Q: The target is a bacterial sulfurtransferase of the TusA family.

Target sequence: MTASDVKENVILVDCINQNCPMPLVNTRATIMKSKKGDIIKVIGTHPQSFEEIPMALDAMGKKIIEKRQEGNKWYIVFEV

Starting minibinder: SPPLSEEDVKFDIFLARVIYRWAERMREKVRRGELSPKDIEEIEYVVEFMEEWLKEVEGEPELKRAVREAKDILKEVLAN

Here is the predicted structure of the unmutated complex.
């Protein structure tokens, strides 16, 4: 794979102001449409989803690249 | 599509249970006359997701049943 072949394919999943079950549903739906190696960034505000999504990703064997909480917002970046 | 890994099945069972509990809450909202347009929009989205999801879980009878049960409640809610 050359540098020009690397699609910087950061897929944004916007879950701002969504509550259970929408952040989990949207994350799973996005994984369903993605390919191995795709990078997904989930952003949201629901505190319980910031705990649940990383647990789900770990259970599915997805590599979490970064997670961070910034005030009432958070993001989780992972590789499919 | 490829069969789900054991880890994928465990997460998907968890997600199906989360959706099931949410579906029960939506059905209760119908009984109380409290179902909102936002609720309806979210339910429609989740049902569409679940229809695609059922294709992926075809080879997992327990998971397929759990997904279908939750979806049936949501479709019942939409029918009201």
């Amino acid at each position: 794979m050359t540098a020009s072949d690397v699609k910087e394919n950061v897929i944004l999943v916007d879950c701002i102001n969504q509550n259970c079950p929408m952040p989990l549903v949207n994350t799973r739906a996005t994984i369903m449409k993605s390919k191995k190696g795709d990078i997904i960034k989930v952003i949201g505000t629901h505190p319980q989803s910031f705990e649940e999504i990383p647990m789900a990703l770990d259970a599915m064997g997805k590599k979490i690249i970064e997670k961070r909480q910034e005030g009432n917002k958070w993001y989780i970046v992972f590789e499919v | 599509s490829p069969p789900l890994s054991e880890e994928d099945v465990k997460f998907d069972i968890f997600l199906a249970r989360v959706i099931y509990r949410w579906a029960e809450r939506m059905r209760e909202k119908v009984r109380r006359g409290e179902l909102s347009p936002k609720d309806i929009e979210e339910i429609e989205y989740v049902v569409e997701f679940m229809e695609e999801w059922l294709k992926e879980v075809e080879g997992e009878p327990e998971l397929k049943r759990a997904v279908r049960e939750a979806k049936d409640i949501l479709k019942e809610v939409l029918a009201n």

A: Every structure and every change in binding here is a prediction, not a measurement.

Q: What happens with D8V and E52Y together?

A: Binder D8, on helix 1, only grazes target M60, and binder E52, on helix 2, only grazes target M32. The pair is predicted to impair binding, so the starting design remains the baseline. V8 now rests against M60, while Y52 still hardly reaches M32. These contacts do not explain the loss, and neither mutation can be singled out.

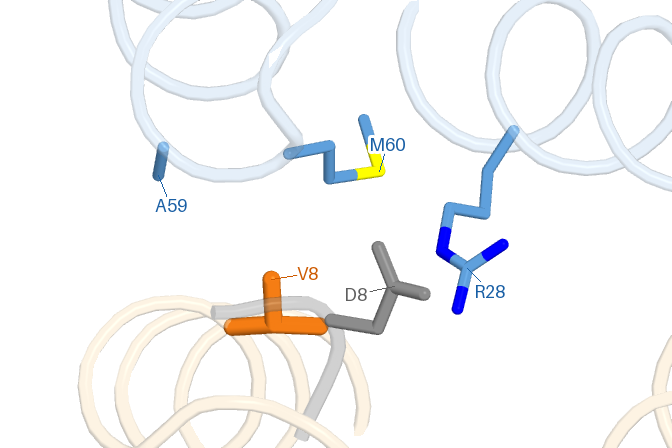
D8V near target R28, A59 and M60, with the old side chain gray, the new one orange and target residues blue. Here and below, any dashes link polar atoms that lie close in one sampled model; a bond that most other predictions lack is treated as absent in the text.

Q: What about W22A?

A: Binder W22, on helix 1, lies against target P21. Predicted affinity falls, and the mutation is dropped. Alanine still touches P21, but a methyl group probably covers much less of the proline ring than a broad indole does.

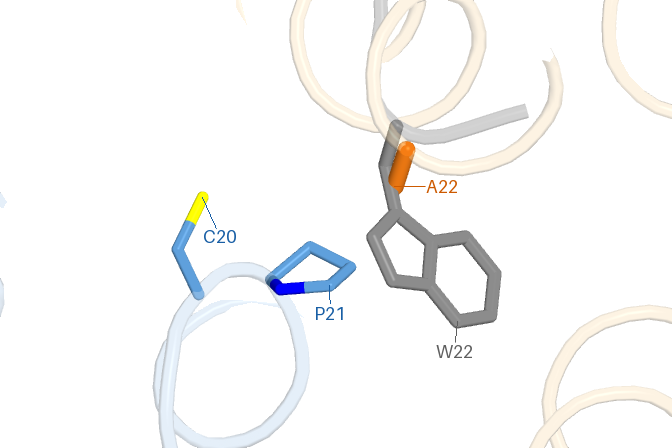
W22A beside target C20 and P21.

Q: And F14I?

A: Binder F14, also on helix 1, makes only glancing contact with target L24. The mutation is predicted to improve binding, and this mutant becomes the baseline. I14 settles against target M55 and A56, while binder F11 gains target L57 and binder L15 gains target V25. The compact, branched side chain seems to fit this nonpolar patch better than the ring, letting its neighbors sit more snugly.

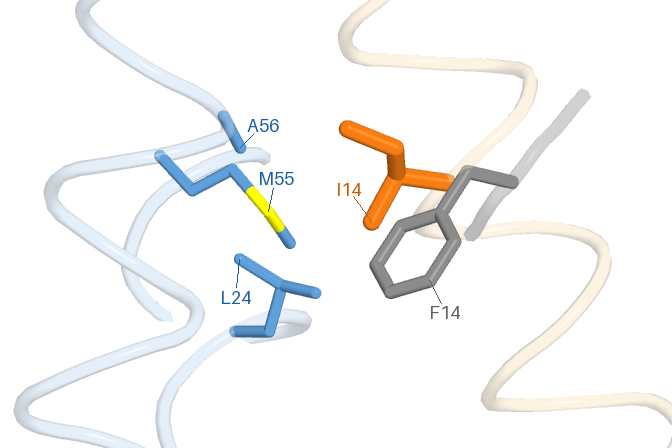
F14I with target L24, M55 and A56.

Q: How does L15A with F49V fare?

A: Binder L15, on helix 1, contacts target L24, V25 and R28, and binder F49, on helix 2, spans target V25, R28, A29 and M32. The mutant is far inferior by the score and is set aside. A15 keeps only L24, and V49 only V25. Shrinking both residues probably leaves a hollow over this target helix that new contacts elsewhere cannot offset, though each mutation's share is unknown.

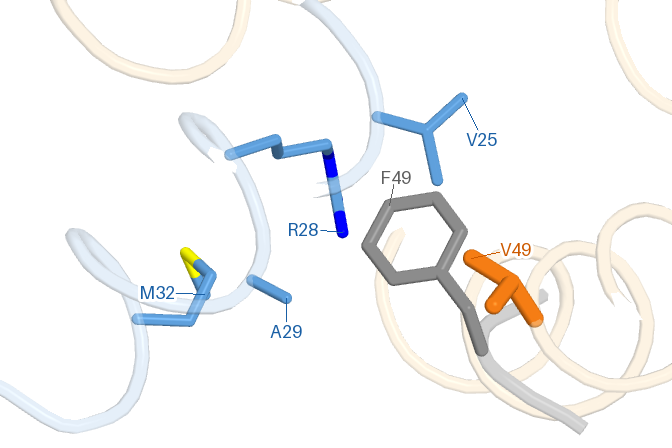
F49V with target V25, R28, A29 and M32.

Q: What do L15F and Y45L do?

A: Binder L15 sits on target L24, V25 and R28, while binder Y45, on helix 2, touches target M22 and N26 and hydrogen-bonds to the latter. Together the mutations are predicted to diminish binding sharply, so neither is kept. F15 reaches the same residues as leucine, but L45 retains only M22, and binder F11 loses target R28 and L57. The missing hydrogen bond, crowding by the new ring, or both could be responsible.

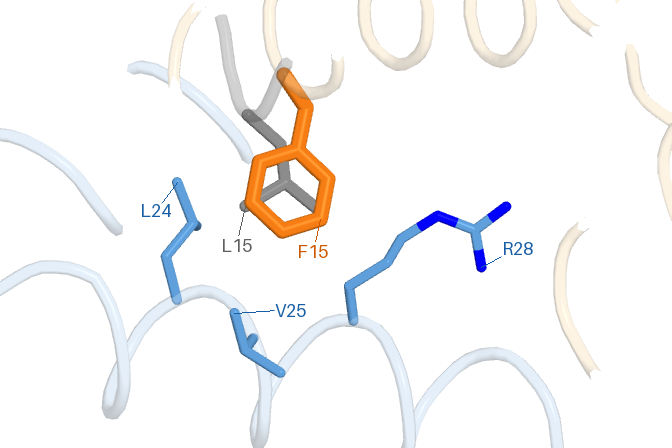
L15F against target L24, V25 and R28.

Q: What comes of D12W?

A: Binder D12, on helix 1, forms a salt bridge with target R28. The mutation is expected to hurt badly, and the baseline stands. Tryptophan lies against R28 but cannot form a salt bridge, which is the likely cost. Its bulk may also disturb the fit, since other contacts disappear, including that of binder K10 with target A59.

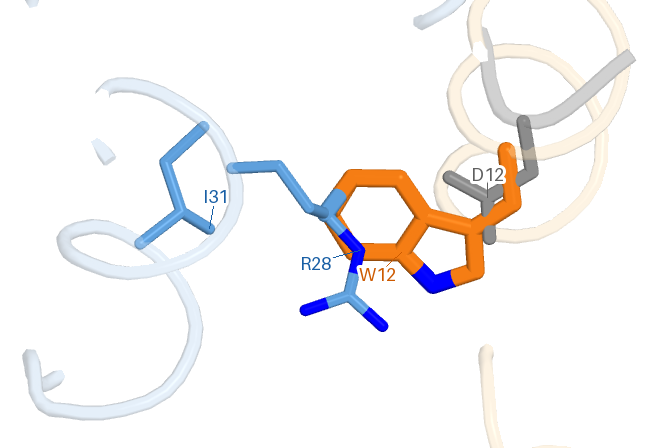
D12W beside target R28 and I31.

Q: And E42D?

A: Binder E42, on helix 2, touches target M22. Predicted affinity is about the same, so E42 stays. Aspartate still reaches M22, suggesting that this contact does not need the longer side chain.

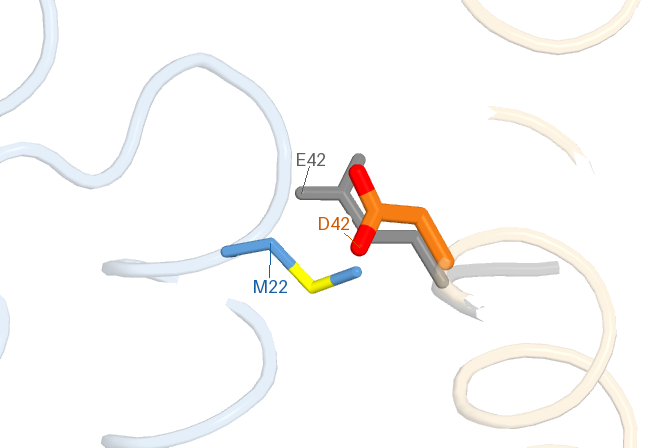
E42D next to target M22.

Q: What does K10R do?

A: Binder K10, on helix 1, rests against target A59. The mutant is inferior by the score and is not adopted. Arginine touches the same alanine and adds no new interaction, so the contacts offer no clear reason for the decline.

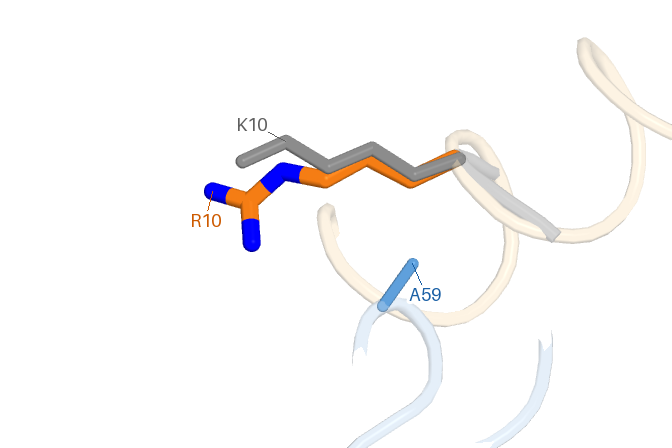
K10R next to target A59.

Q: What about K10R combined with E48P?

A: Binder K10 again starts against target A59, and binder E48, on helix 2, has no lasting contact with the target. This pair is predicted to boost binding, so both mutations join F14I in the baseline. R10 now hydrogen-bonds to the backbone of A59, while P48 stays out of the interface. Binder F11 trades target L57 for I31 and binder V18 gains target E52, although binder I19 loses target V25.

Since K10R alone scores worse, E48P makes the difference, either by itself or together with the arginine. Proline tends to bend or loosen a helix, so it may adjust how the binder sits, but that is an inference.

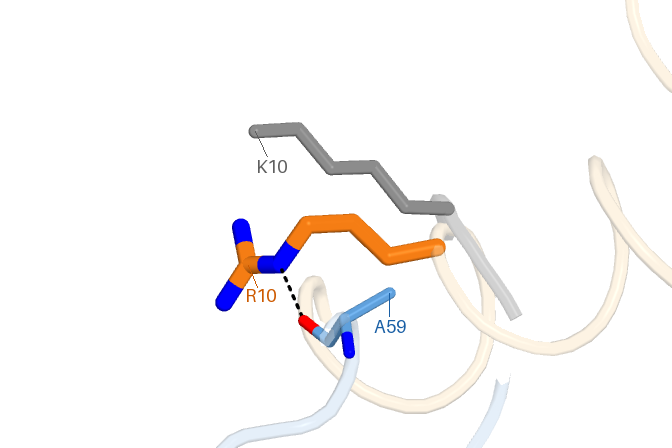
K10R next to target A59.

Q: How does I14M turn out?

A: Binder I14 nestles against target M55 and A56. Predicted affinity falls steeply, and isoleucine is retained. Methionine finds no stable contact, and binder R10 loses its hold on target A59, hydrogen bond included. Taken with the original phenylalanine, this suggests that being nonpolar is not enough here and that isoleucine's shape matters.

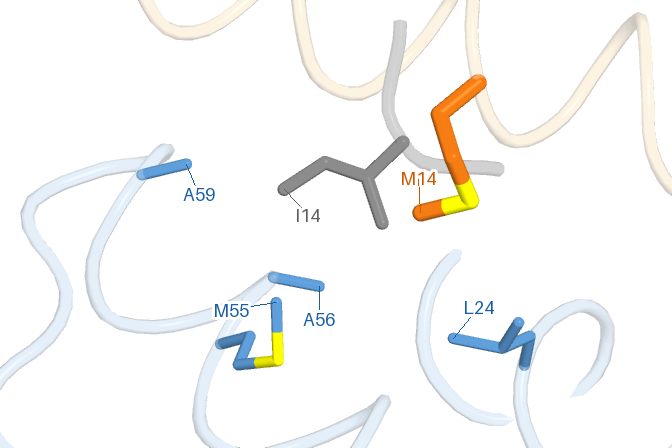
I14M with target L24, M55, A56 and A59.

Q: And F11Q with D12E?

A: Binder F11, on helix 1, lies among target L24, R28, I31, A56 and M60, and binder D12 pairs with R28. The combination is predicted to impair binding severely and is discarded. E12 preserves the salt bridge, but Q11 touches only target A56 and A59, the binder shifts, and its R10 lets go of A59. Losing a ring that bridges two target helices is the likelier cause, although the mutations are not separated.

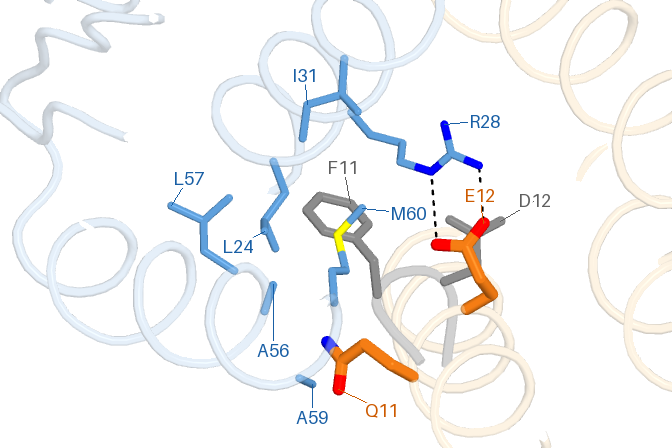
F11Q and D12E among target L24, R28, I31, A56, L57, A59 and M60.

Q: What is the effect of V18I?

A: Binder V18, on helix 1, contacts target P21, L24 and E52. The mutant is roughly level by the score, leaving the baseline as it is. I18 keeps only target E52, and binder L15 loses target V25, while binder E7 gains a salt bridge to target K62. These changes may cancel out.

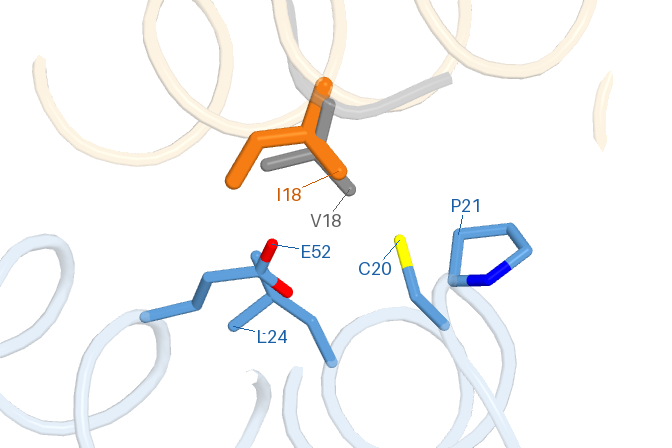
V18I with target C20, P21, L24 and E52.

Q: What about E7K plus F49I?

A: Binder E7, early in helix 1, touches target M60, and in this baseline binder F49 covers target V25 and R28. The pair is expected to hurt and is not carried forward. K7 still meets M60, but I49 reaches only V25. Losing the ring's contact with R28 is a plausible reason, though the charge reversal may contribute.

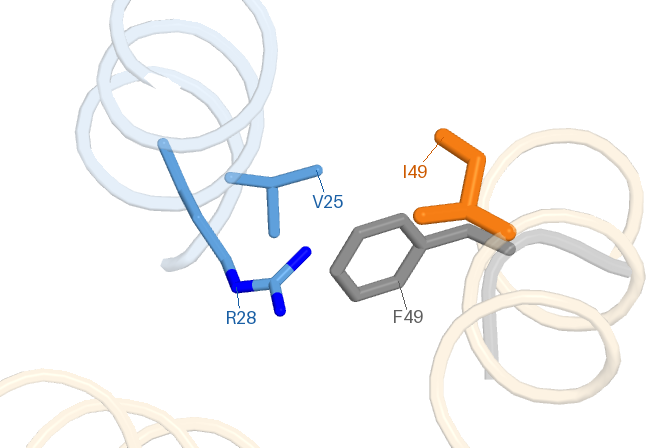
F49I beside target V25 and R28.

Q: How does V18S fare?

A: Binder V18 sits among target P21, L24 and E52. The mutant is far inferior by the score, so valine stays. Serine only skims P21 and E52 and no longer reaches L24, and binder W53 loses target R28. A few contacts appear elsewhere but apparently do not compensate. Since isoleucine is tolerated, this position probably needs nonpolar bulk, which a small hydroxyl-bearing side chain cannot supply.

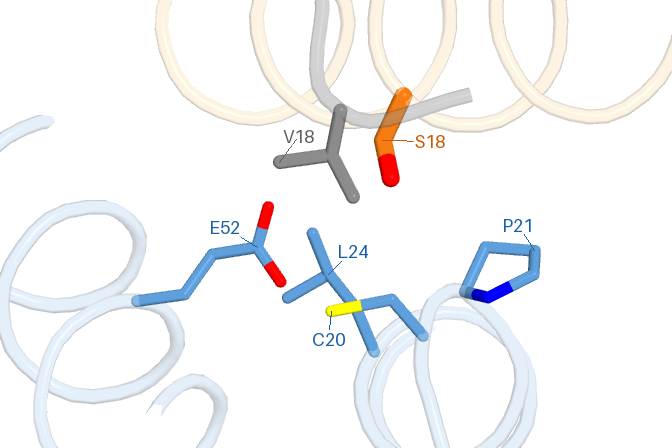
V18S with target C20, P21, L24 and E52.

Q: And E7K plus F49V?

A: Binder E7 again starts on target M60, and binder F49 on target V25 and R28. This pair is predicted to diminish binding greatly, so the baseline holds. K7 keeps M60, while V49 scarcely brushes V25. Only position 49 differs from the mutant with E7K and F49I, which ties the extra loss to valine, probably because it fills even less of the space the ring occupies.

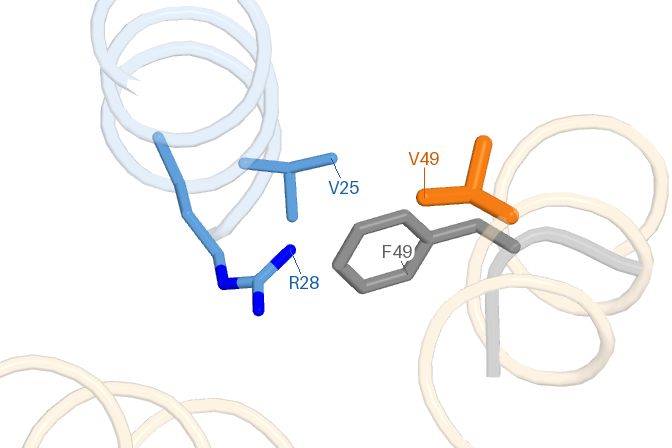
F49V beside target V25 and R28.

Q: What does K55V do?

A: Binder K55, on helix 2, makes no persistent contact with the target. Predicted affinity hardly moves, and the lysine is kept. Valine does not engage the target either, which is probably why removing the charge matters so little.

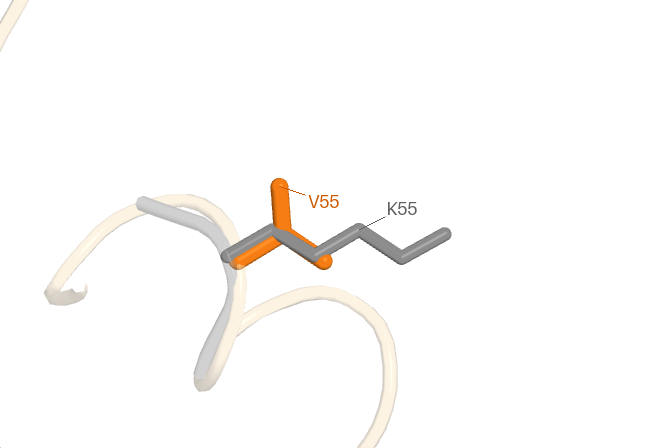
K55V on the binder, with no target residue near enough to draw.

Q: What about I43A?

A: Binder I43, also on helix 2, has no regular partner on the target. The mutation is expected neither to help nor to hurt appreciably, and the baseline is unchanged. Alanine likewise stays out of the interface, so trimming this side chain seems to take nothing from the binding surface.

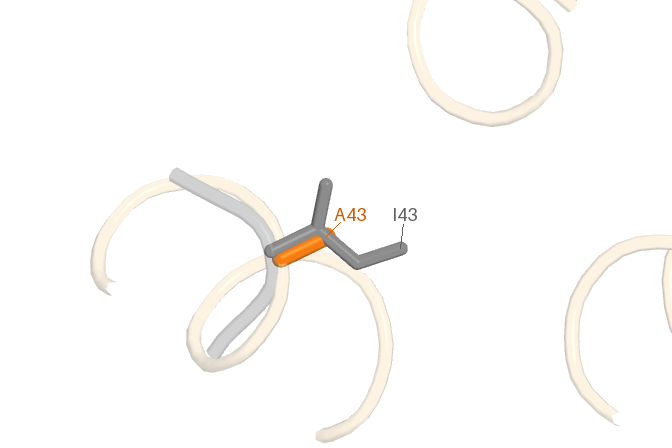
I43A on the binder, with no target residue close enough to show.

Q: And I19V?

A: Binder I19, on helix 1, rests on target P21. The mutant is about equal by the score, so isoleucine remains. Valine keeps the contact with P21, and binder E7 picks up a salt bridge to target K62 without an evident net benefit. The smaller branched side chain appears sufficient here.

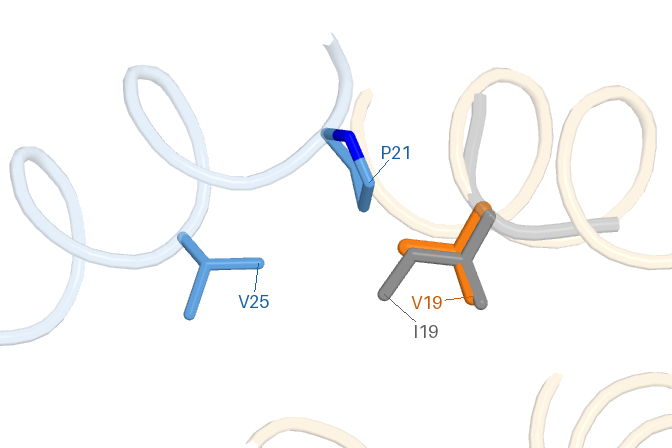
I19V near target P21 and V25.

Q: What comes of E7G?

A: Binder E7 lies against target M60. Predicted binding is essentially unchanged, and the mutation is not adopted. Glycine, having no side chain, only grazes target A59 and M60, while binder I19 regains target V25. Either the glutamate contributes little or the recovered contact makes up for it.

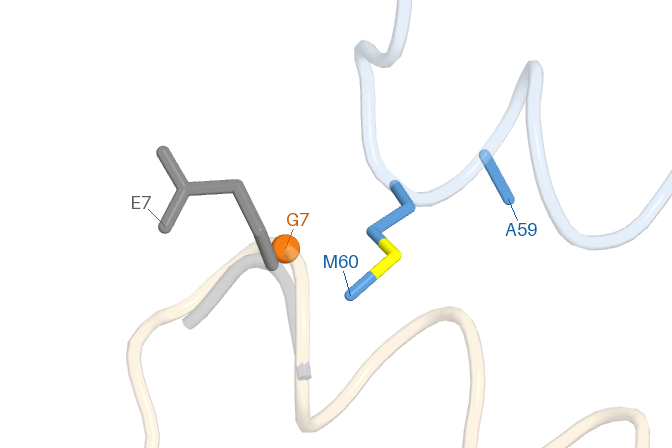
E7G near target A59 and M60.

Q: Which design comes out best overall?

A: The baseline carrying K10R, F14I and E48P. It is far superior to the starting design by the score, and its interface is predicted with confidence.

Final sequence: SPPLSEEDVRFDIILARVIYRWAERMREKVRRGELSPKDIEEIEYVVPFMEEWLKEVEGEPELKRAVREAKDILKEVLAN

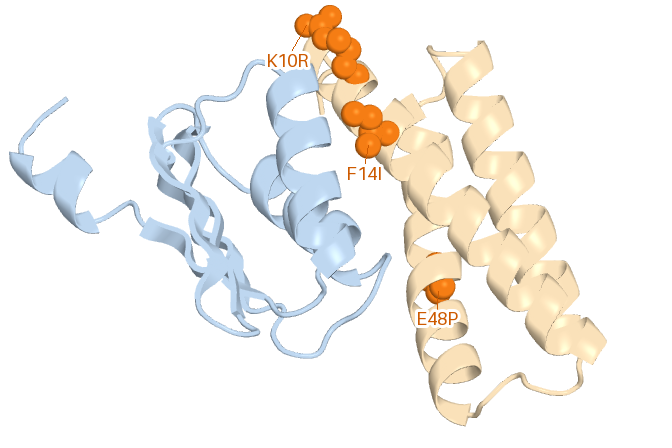
The whole final complex, with the target pale blue, the binder pale orange and the side chains that differ from the start as orange spheres.

Q: What does this target want from a binder?

A: The predictions favor a closely fitted nonpolar face on binder helix 1, laid across two target helices. That means phenylalanine at 11 reaching from target L24 and I31 to A56 and M60, isoleucine at 14 on target M55 and A56, and leucine at 15 on target L24, V25 and R28. Further along, they favor valine or isoleucine at 18 and a broad tryptophan at 22 over target P21. Helix 2 adds a ring at 49 against target V25 and R28.

Around this core, the favored design surrounds target R28 with salt bridges from binder D12 and E56, though E56 is untested. It also has hydrogen bonds from binder Y45 to target N26 and from binder R10 to the backbone of target A59, with that arginine favored only alongside P48. The evidence for binder positions 11, 15, 45 and 49 comes from double mutants, so their individual weights are less certain.

The predictions disfavor shrinking the core side chains or making them polar, replacing the acid at 12 with a bulky ring, and putting methionine or phenylalanine at 14. Binder positions 7, 19, 42, 43 and 55 each accept the single mutation tried with little predicted change, so they look like the places with the most freedom.